Q: The target is an ACT domain-containing protein with this sequence: MEIVHEVTARLENKPGRLAKICSSLAQEKVDIRAVSVMETDGPSVLRFVTSDLEATKRVLTALGTEYKITEVIAAQLDNRTGALAGALERLAEEHINVDYAYVSTASSQGKAVGILHTTNPKRALQILSESTAAPSAEKGSGRRPLHAR

The starting design is a 93-residue minibinder: GLNLNLAAPPFGADSEEELERIVRIVLRMAVLLANGYGVELSEADLERIRRRLIAMFREAKRSGNRAKFMEDLERLERELIAELKRRRDARRQ

Predicted complex (target, then binder):
Amino acid sequence: MEIVHEVTARLENKPGRLAKICSSLAQEKVDIRAVSVMETDGPSVLRFVTSDLEATKRVLTALGTEYKITEVIAAQLDNRTGALAGALERLAEEHINVDYAYVSTASSQGKAVGILHTTNPKRALQILSESTAAPSAEKGSGRRPLHAR
Amino acid sequence: GLNLNLAAPPFGADSEEELERIVRIVLRMAVLLANGYGVELSEADLERIRRRLIAMFREAKRSGNRAKFMEDLERLERELIAELKRRRDARRQ
Repeated sequence: MEIVHEVTARLENKPGRLAKICSSLAQEKVDIRAVSVMETDGPSVLRFVTSDLEATKRVLTALGTEYKITEVIAAQLDNRTGALAGALERLAEEHINVDYAYVSTASSQGKAVGILHTTNPKRALQILSESTAAPSAEKGSGRRPLHAR
Repeated sequence: GLNLNLAAPPFGADSEEELERIVRIVLRMAVLLANGYGVELSEADLERIRRRLIAMFREAKRSGNRAKFMEDLERLERELIAELKRRRDARRQ
């Protein structure tokens, strides 16, 4: 479990933009560690974590693709959805706001990667790293923040 | 910015490794794109995409025409999105 950089790119309404990103990343020998695509009535949004942030930035700049970079928590998941739900519940108990989260199966071994965007990534990482130890009695008190999707 | 020409290099000795990376990346993107439409691609769906990518890449390598490969990738993307929309709409009935 670690803090990594996530790139958020707007694909615009031009067909073939995703294909160009895929081919260009392959040519730059960049691997995709996690990815999510949100289809909307407007432009699609691609969020991804790669093995080489600087090469990714060069590719997107050369393609004229608008993007931004944020810090996120990346975790290998043994259980895709269940493990992420547990992490979200744990952070809610500690009053850590999560703006969004997703699960991606982009690893070469077929394992799932969970991505969490939070307002306090260092604190969230500490909490979640402690939770992977031995099971213990749950703390059930605290507020119930709204979940962001 | 200062980023340079991303023109694809000539096909070379490591083109089979490039093909493997392309297949890996495209299949990952196809699965995630399908999930956005609420569609689960079958193993047969993925194998069809894989075979098509290999055929497209090898044809482009044989003819020395990397631009053709890019055009074929764009067509694959359009066709995939159209198919995913059809499956999404069929599920709503």

A: All the structures and binding effects discussed here are computed predictions, and none is an experimental measurement.

Q: Would swapping the starting design for the R66Y candidate improve binding?

A: No, it is a predicted setback. An aromatic ring replaces a positive charge in the binder's third helix. Neither design has a reliable placement on the target, so contacts cannot explain the loss. The starting design remains the baseline.

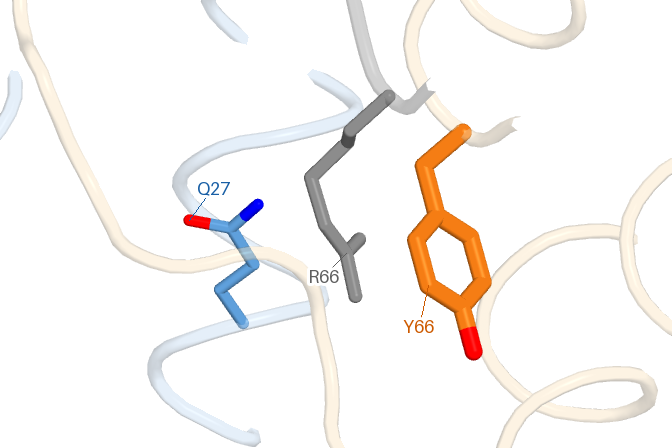
Binder mutation R66Y is shown with target Q27, with the old side chain gray, the new one orange and the target residue blue. In every panel, a dashed line is a polar contact in that particular model; only those that persist from model to model count as bonds in the text.

Q: Does E77D impair binding?

A: Yes, predicted binding is impaired. Aspartate keeps the negative charge at this third-helix position but is one carbon shorter. Reach may matter, though the binding geometry is too uncertain to tell. The mutation is dropped.

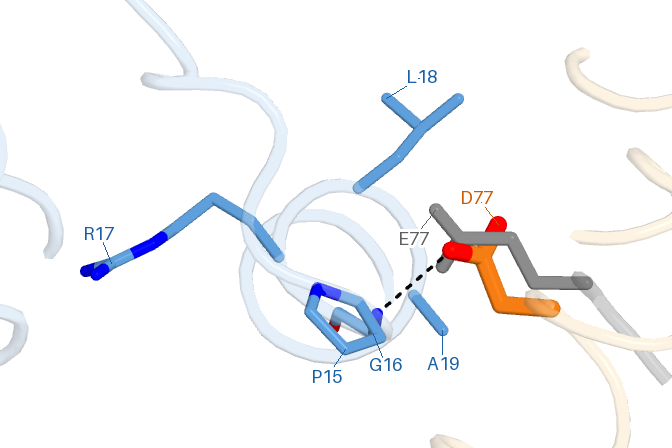
Binder mutation E77D is shown with target P15, G16, R17, L18 and A19.

Q: Does E77R weaken or strengthen the binder's grip?

A: It weakens the predicted grip. Arginine is longer and reverses the charge, and again there are no trustworthy contacts to compare. Since a shorter acid also loses, the position may need both the length and charge of glutamate. E77 stays.

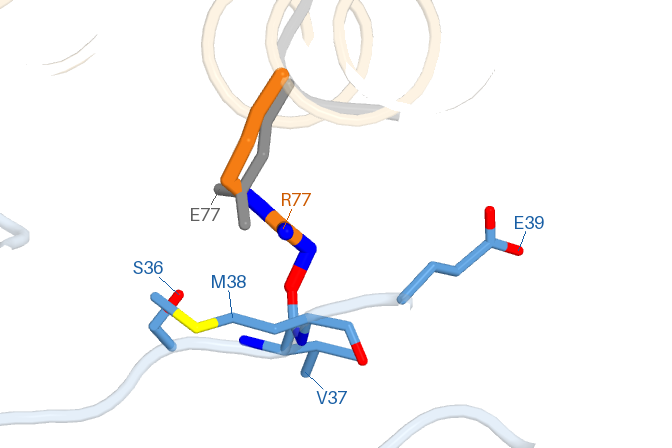
Binder mutation E77R is shown with target S36, V37, M38 and E39, with the old binder overlaid on the new pose.

Q: Could M29T boost affinity?

A: No, it is expected to reduce binding. In the binder's first helix, a flexible nonpolar side chain becomes a short, polar, branched one that generally suits helices less well. The placement remains unresolved, leaving the cause open, and the baseline keeps M29.

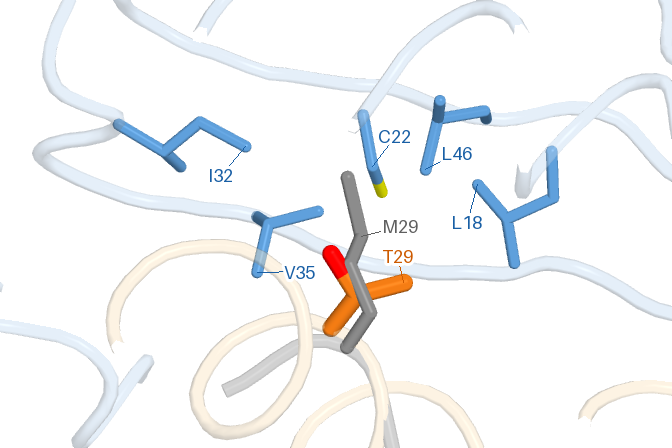
Binder mutation M29T is shown with target L18, C22, I32, V35 and L46.

Q: Would the R21A candidate improve on the baseline?

A: No, it is a computed setback. Alanine removes the charge and most of the side chain at this first-helix position. Without a dependable model of either complex, no particular contact can be blamed. R21 is retained.

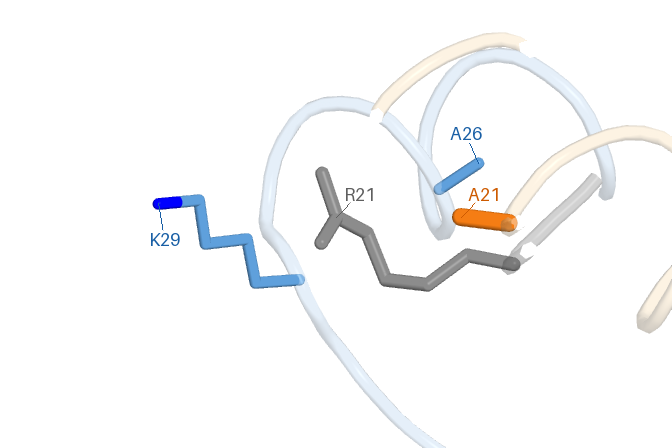
Binder mutation R21A is shown with target A26 and K29.

Q: Does L2S impair binding?

A: No, predicted binding improves greatly. With leucine in this loop near the binder's N-terminus, the placement is uncertain. With small, polar serine, the binder adopts a defined position, although S2 only grazes target E28 and R58. Such faint contact does not explain so large a gain, which may owe more to removing leucine than to adding serine. This candidate becomes the baseline.

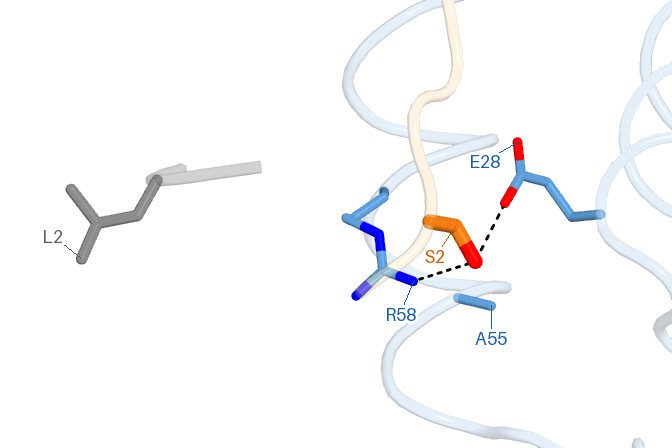
Binder mutation L2S is shown with target E28, A55 and R58, with the old binder overlaid on the new pose.

Q: Does R78V loosen or tighten the grip?

A: Neither, the modelled grip is essentially unchanged. R78, in the binder's third helix, rests against target P15, which the shorter valine hardly reaches. Elsewhere, binder R24 gains contact with target S107. The proline contact may be worth little, or the changes may offset each other. The baseline stands.

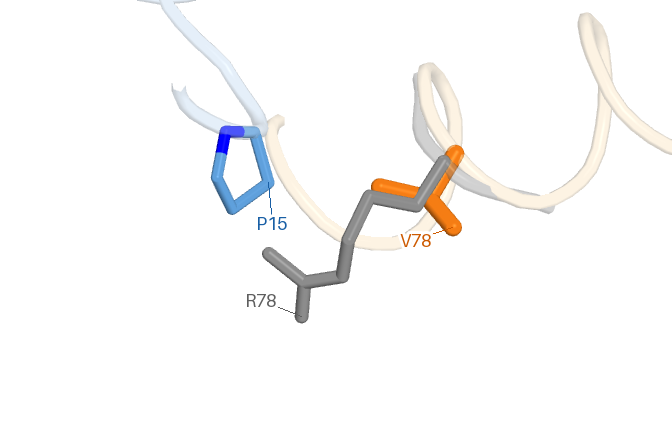
Binder mutation R78V is shown with target P15.

Q: Could I22L boost binding?

A: Yes, a large boost is predicted. Both side chains sit in the binder's first helix and lie against A26 in a target helix, so the gain is not explained by a new partner. Leucine branches farther from the backbone and generally favors helices more than isoleucine does, which may steady the binder or let the helices fit together better. I22L joins L2S in the baseline.

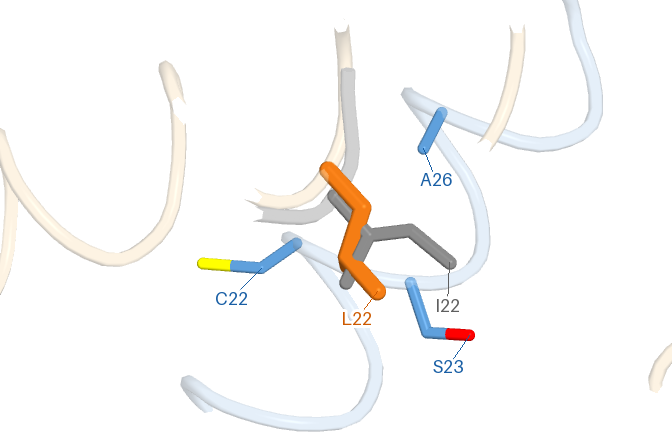
Binder mutation I22L is shown with target C22, S23 and A26.

Q: Would replacing that baseline with the I25V candidate be an improvement?

A: No, it is a large predicted setback. I25, in the binder's first helix, nestles against target C22, A26 and I32, whereas valine, one carbon smaller, reaches only C22. The salt bridge from binder R21 to target D31 also goes, as do contacts from binder E18 to target A26 and binder L32 to target V37.

Binder L33 and Y37 pick up target V37 and E39 respectively, and binder K85 hydrogen-bonds to the backbone of target D41, but these gains apparently fall short. Isoleucine's extra bulk probably fills this nonpolar patch and helps seat the helix. I25 stays.

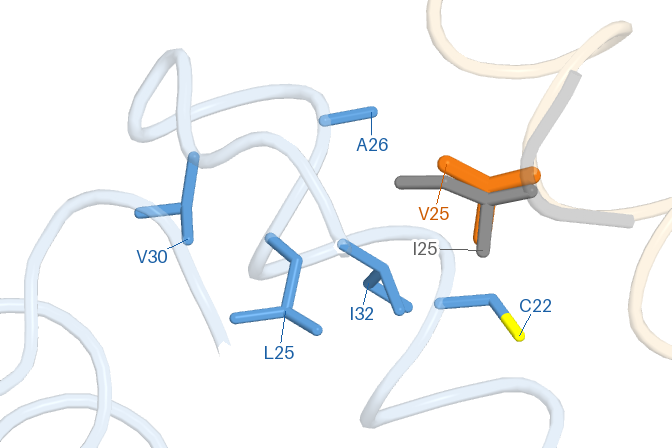
Binder mutation I25V is shown with target C22, L25, A26, V30 and I32.

Q: Does L6F harm binding?

A: No, predicted binding is left intact. Leucine and phenylalanine both lean on target A62 from this binder loop. The larger ring finds no additional partner, which may be why it adds nothing. The mutation is not carried forward.

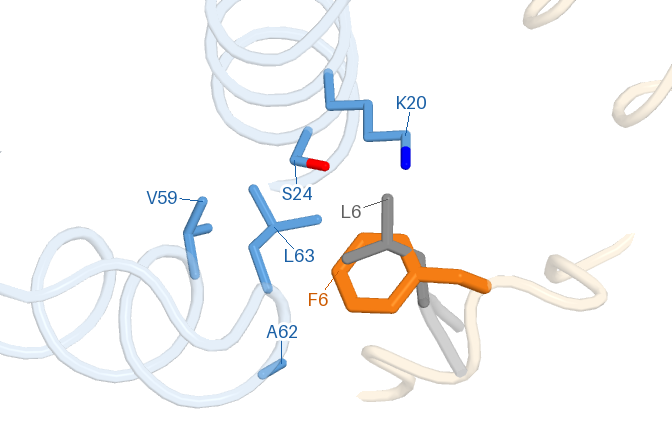
Binder mutation L6F is shown with target K20, S24, V59, A62 and L63.

Q: Does E74Y weaken or strengthen the hold on the target?

A: Neither, the computed hold is about the same. E74, in the binder's third helix, touches target G16 and forms a salt bridge with target K20. Tyrosine gives up the charge pairing but lies along target G16, A19 and K20. Binder I25 gains target L25 and binder R28 gains target I32, while binder R78 loses target P15. Broader packing plausibly balances what is lost. The baseline keeps E74.

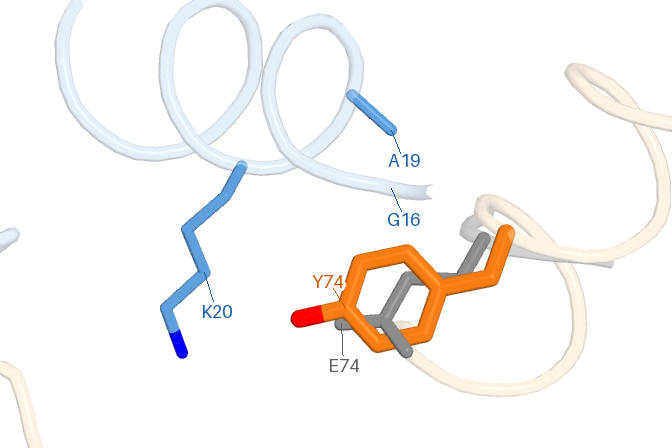
Binder mutation E74Y is shown with target G16, A19 and K20.

Q: Could L32A raise affinity?

A: Yes, it is expected to raise it. From the binder's first helix, leucine meets V35 and V37 on a target strand, while alanine meets V35 and S36. Along the same binder helix, I25, V26 and R28 gain contact with target L25, C22 and I32 respectively.

In exchange, binder R28 loses its hydrogen bond to the backbone of target T105, binder E74 its salt bridge with target K20, and binder E77 its packing against target A19. The smaller side chain may let the helix settle more snugly beside the strand. L32A enters the baseline.

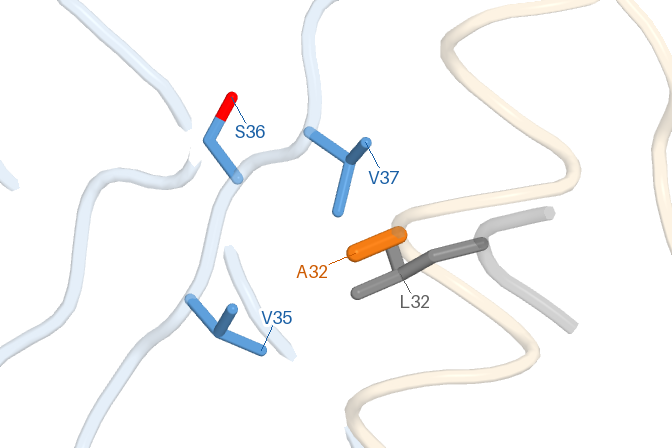
Binder mutation L32A is shown with target V35, S36 and V37.

Q: Would switching to the S2M candidate improve the design?

A: No, it is predicted to be a lateral move. In the current baseline, the binder's loop residue S2 touches target A62 and hydrogen-bonds to its backbone. Methionine makes no lasting contact, though binder I25, V31 and L46 gain target D31, A106 and S107 respectively. Serine's hydrogen bond therefore seems replaceable, and the earlier penalty for leucine is unlikely to reflect nonpolar character alone. S2 remains.

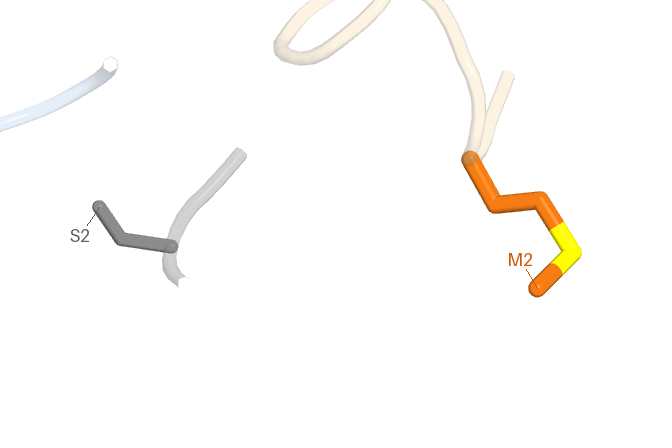
Binder mutation S2M is shown with the old binder overlaid on the new pose and no target residue near enough to draw.

Q: Does R21Y impair binding?

A: No, modelled binding holds steady. Binder R21 stretches across target A26, K29, V30 and D31 and hydrogen-bonds to the backbone of A26. Tyrosine covers the same residues without that bond. Binder D14 and E17 also gain packing against target K29, and binder L46 against target S107. Given alanine's loss in the starting design, covering this surface may matter more than carrying a charge. The baseline is unchanged.

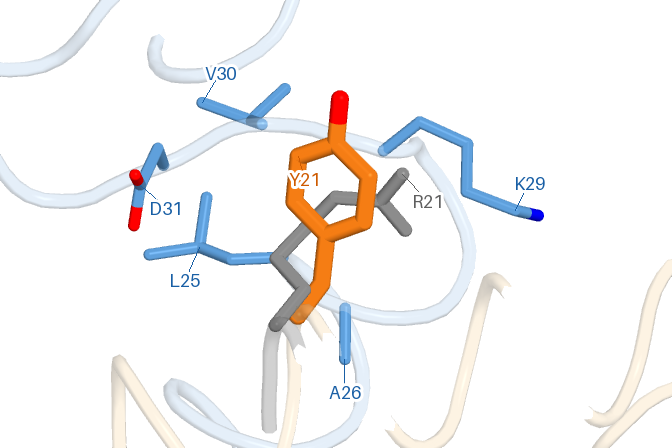
Binder mutation R21Y is shown with target L25, A26, K29, V30 and D31.

Q: Does A8S weaken or strengthen the grip?

A: Neither, the predicted grip hardly changes. A8, in a binder loop, just brushes target Q27, and serine has no consistent partner. Binder I25 gains target D31 and binder V31 gains target A106, with no evident benefit. The position looks peripheral, and A8 stays.

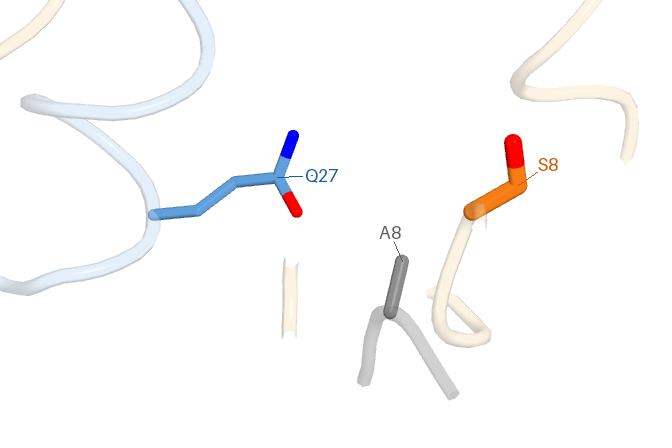
Binder mutation A8S is shown with target Q27.

Q: Could R28M boost binding?

A: No, binding is expected to stay level. R28, in the binder's first helix, hydrogen-bonds to the backbones of target I32, R33 and S104 and to the S104 side chain. It also lies against target I32, R33, V35, T105 and A106. Methionine makes none of those bonds but fits against target I32, R33, A34 and A106. Binder R21 and E77 also lose their hydrogen bonds to the backbones of target A26 and G16 respectively.

The contacts alone do not explain the even result. Burying arginine means stripping water from its charge, so methionine may save about as much as it gives up. R28 is kept.

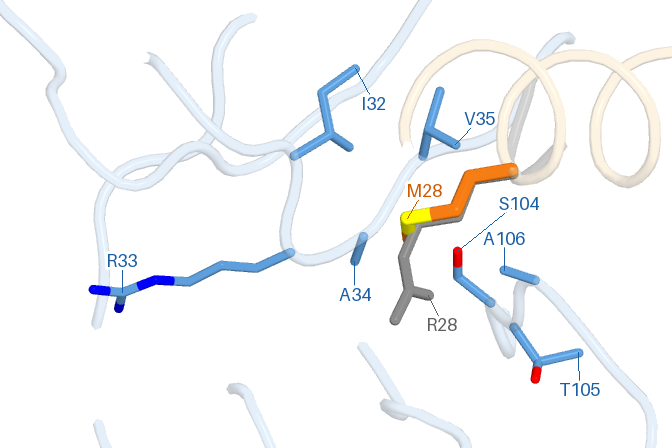
Binder mutation R28M is shown with target I32, R33, A34, V35, S104, T105 and A106.

Q: Which design comes out best overall?

A: The baseline carrying L2S, I22L and L32A, which has a confidently modelled interface and is predicted to bind far better than the start. Its sequence is: GSNLNLAAPPFGADSEEELERLVRIVLRMAVALANGYGVELSEADLERIRRRLIAMFREAKRSGNRAKFMEDLERLERELIAELKRRRDARRQ

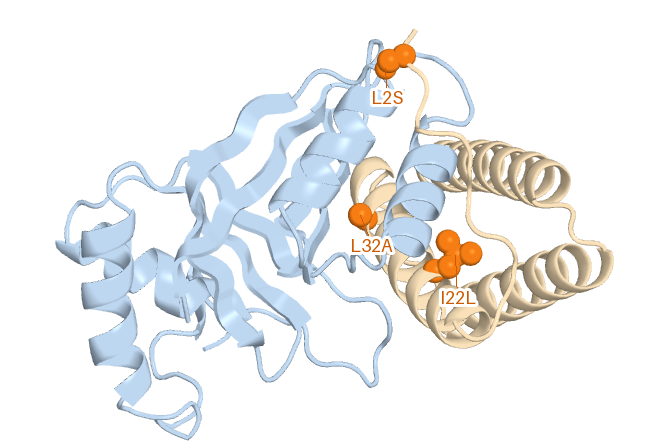
The final complex is shown with the target pale blue, the binder pale orange and the side chains from L2S, I22L and L32A as orange spheres.

Q: What does this target want from a binder?

A: The predictions favor a helix with a closely fitted nonpolar face against target L18, C22, L25, A26, I32 and V35. On the binder, that means leucine over isoleucine at 22, isoleucine over valine at 25, and alanine over leucine at 32. Methionine is preferred to threonine at 29, where in the final model it reaches target L18, C22, V35 and L46.

Beside that face, the predictions favor glutamate at binder position 77. It hydrogen-bonds to the backbone of target G16, L18 and A19 at the start of a helix, a setting that generally suits a negative charge and may explain why arginine and the shorter aspartate fare worse in the starting design.

Binder positions 21 and 28 cover broad surfaces and accept different large side chains: arginine or tyrosine at 21, and arginine or methionine at 28. Position 2 accepts serine or methionine, and the mutations tried at 6, 8, 74 and 78 make little difference. For predicted binding, the things to avoid are leucine at 2 or 32, isoleucine at 22, shortened side chains at 21, 25, 29 or 77, and a reversed charge at 77.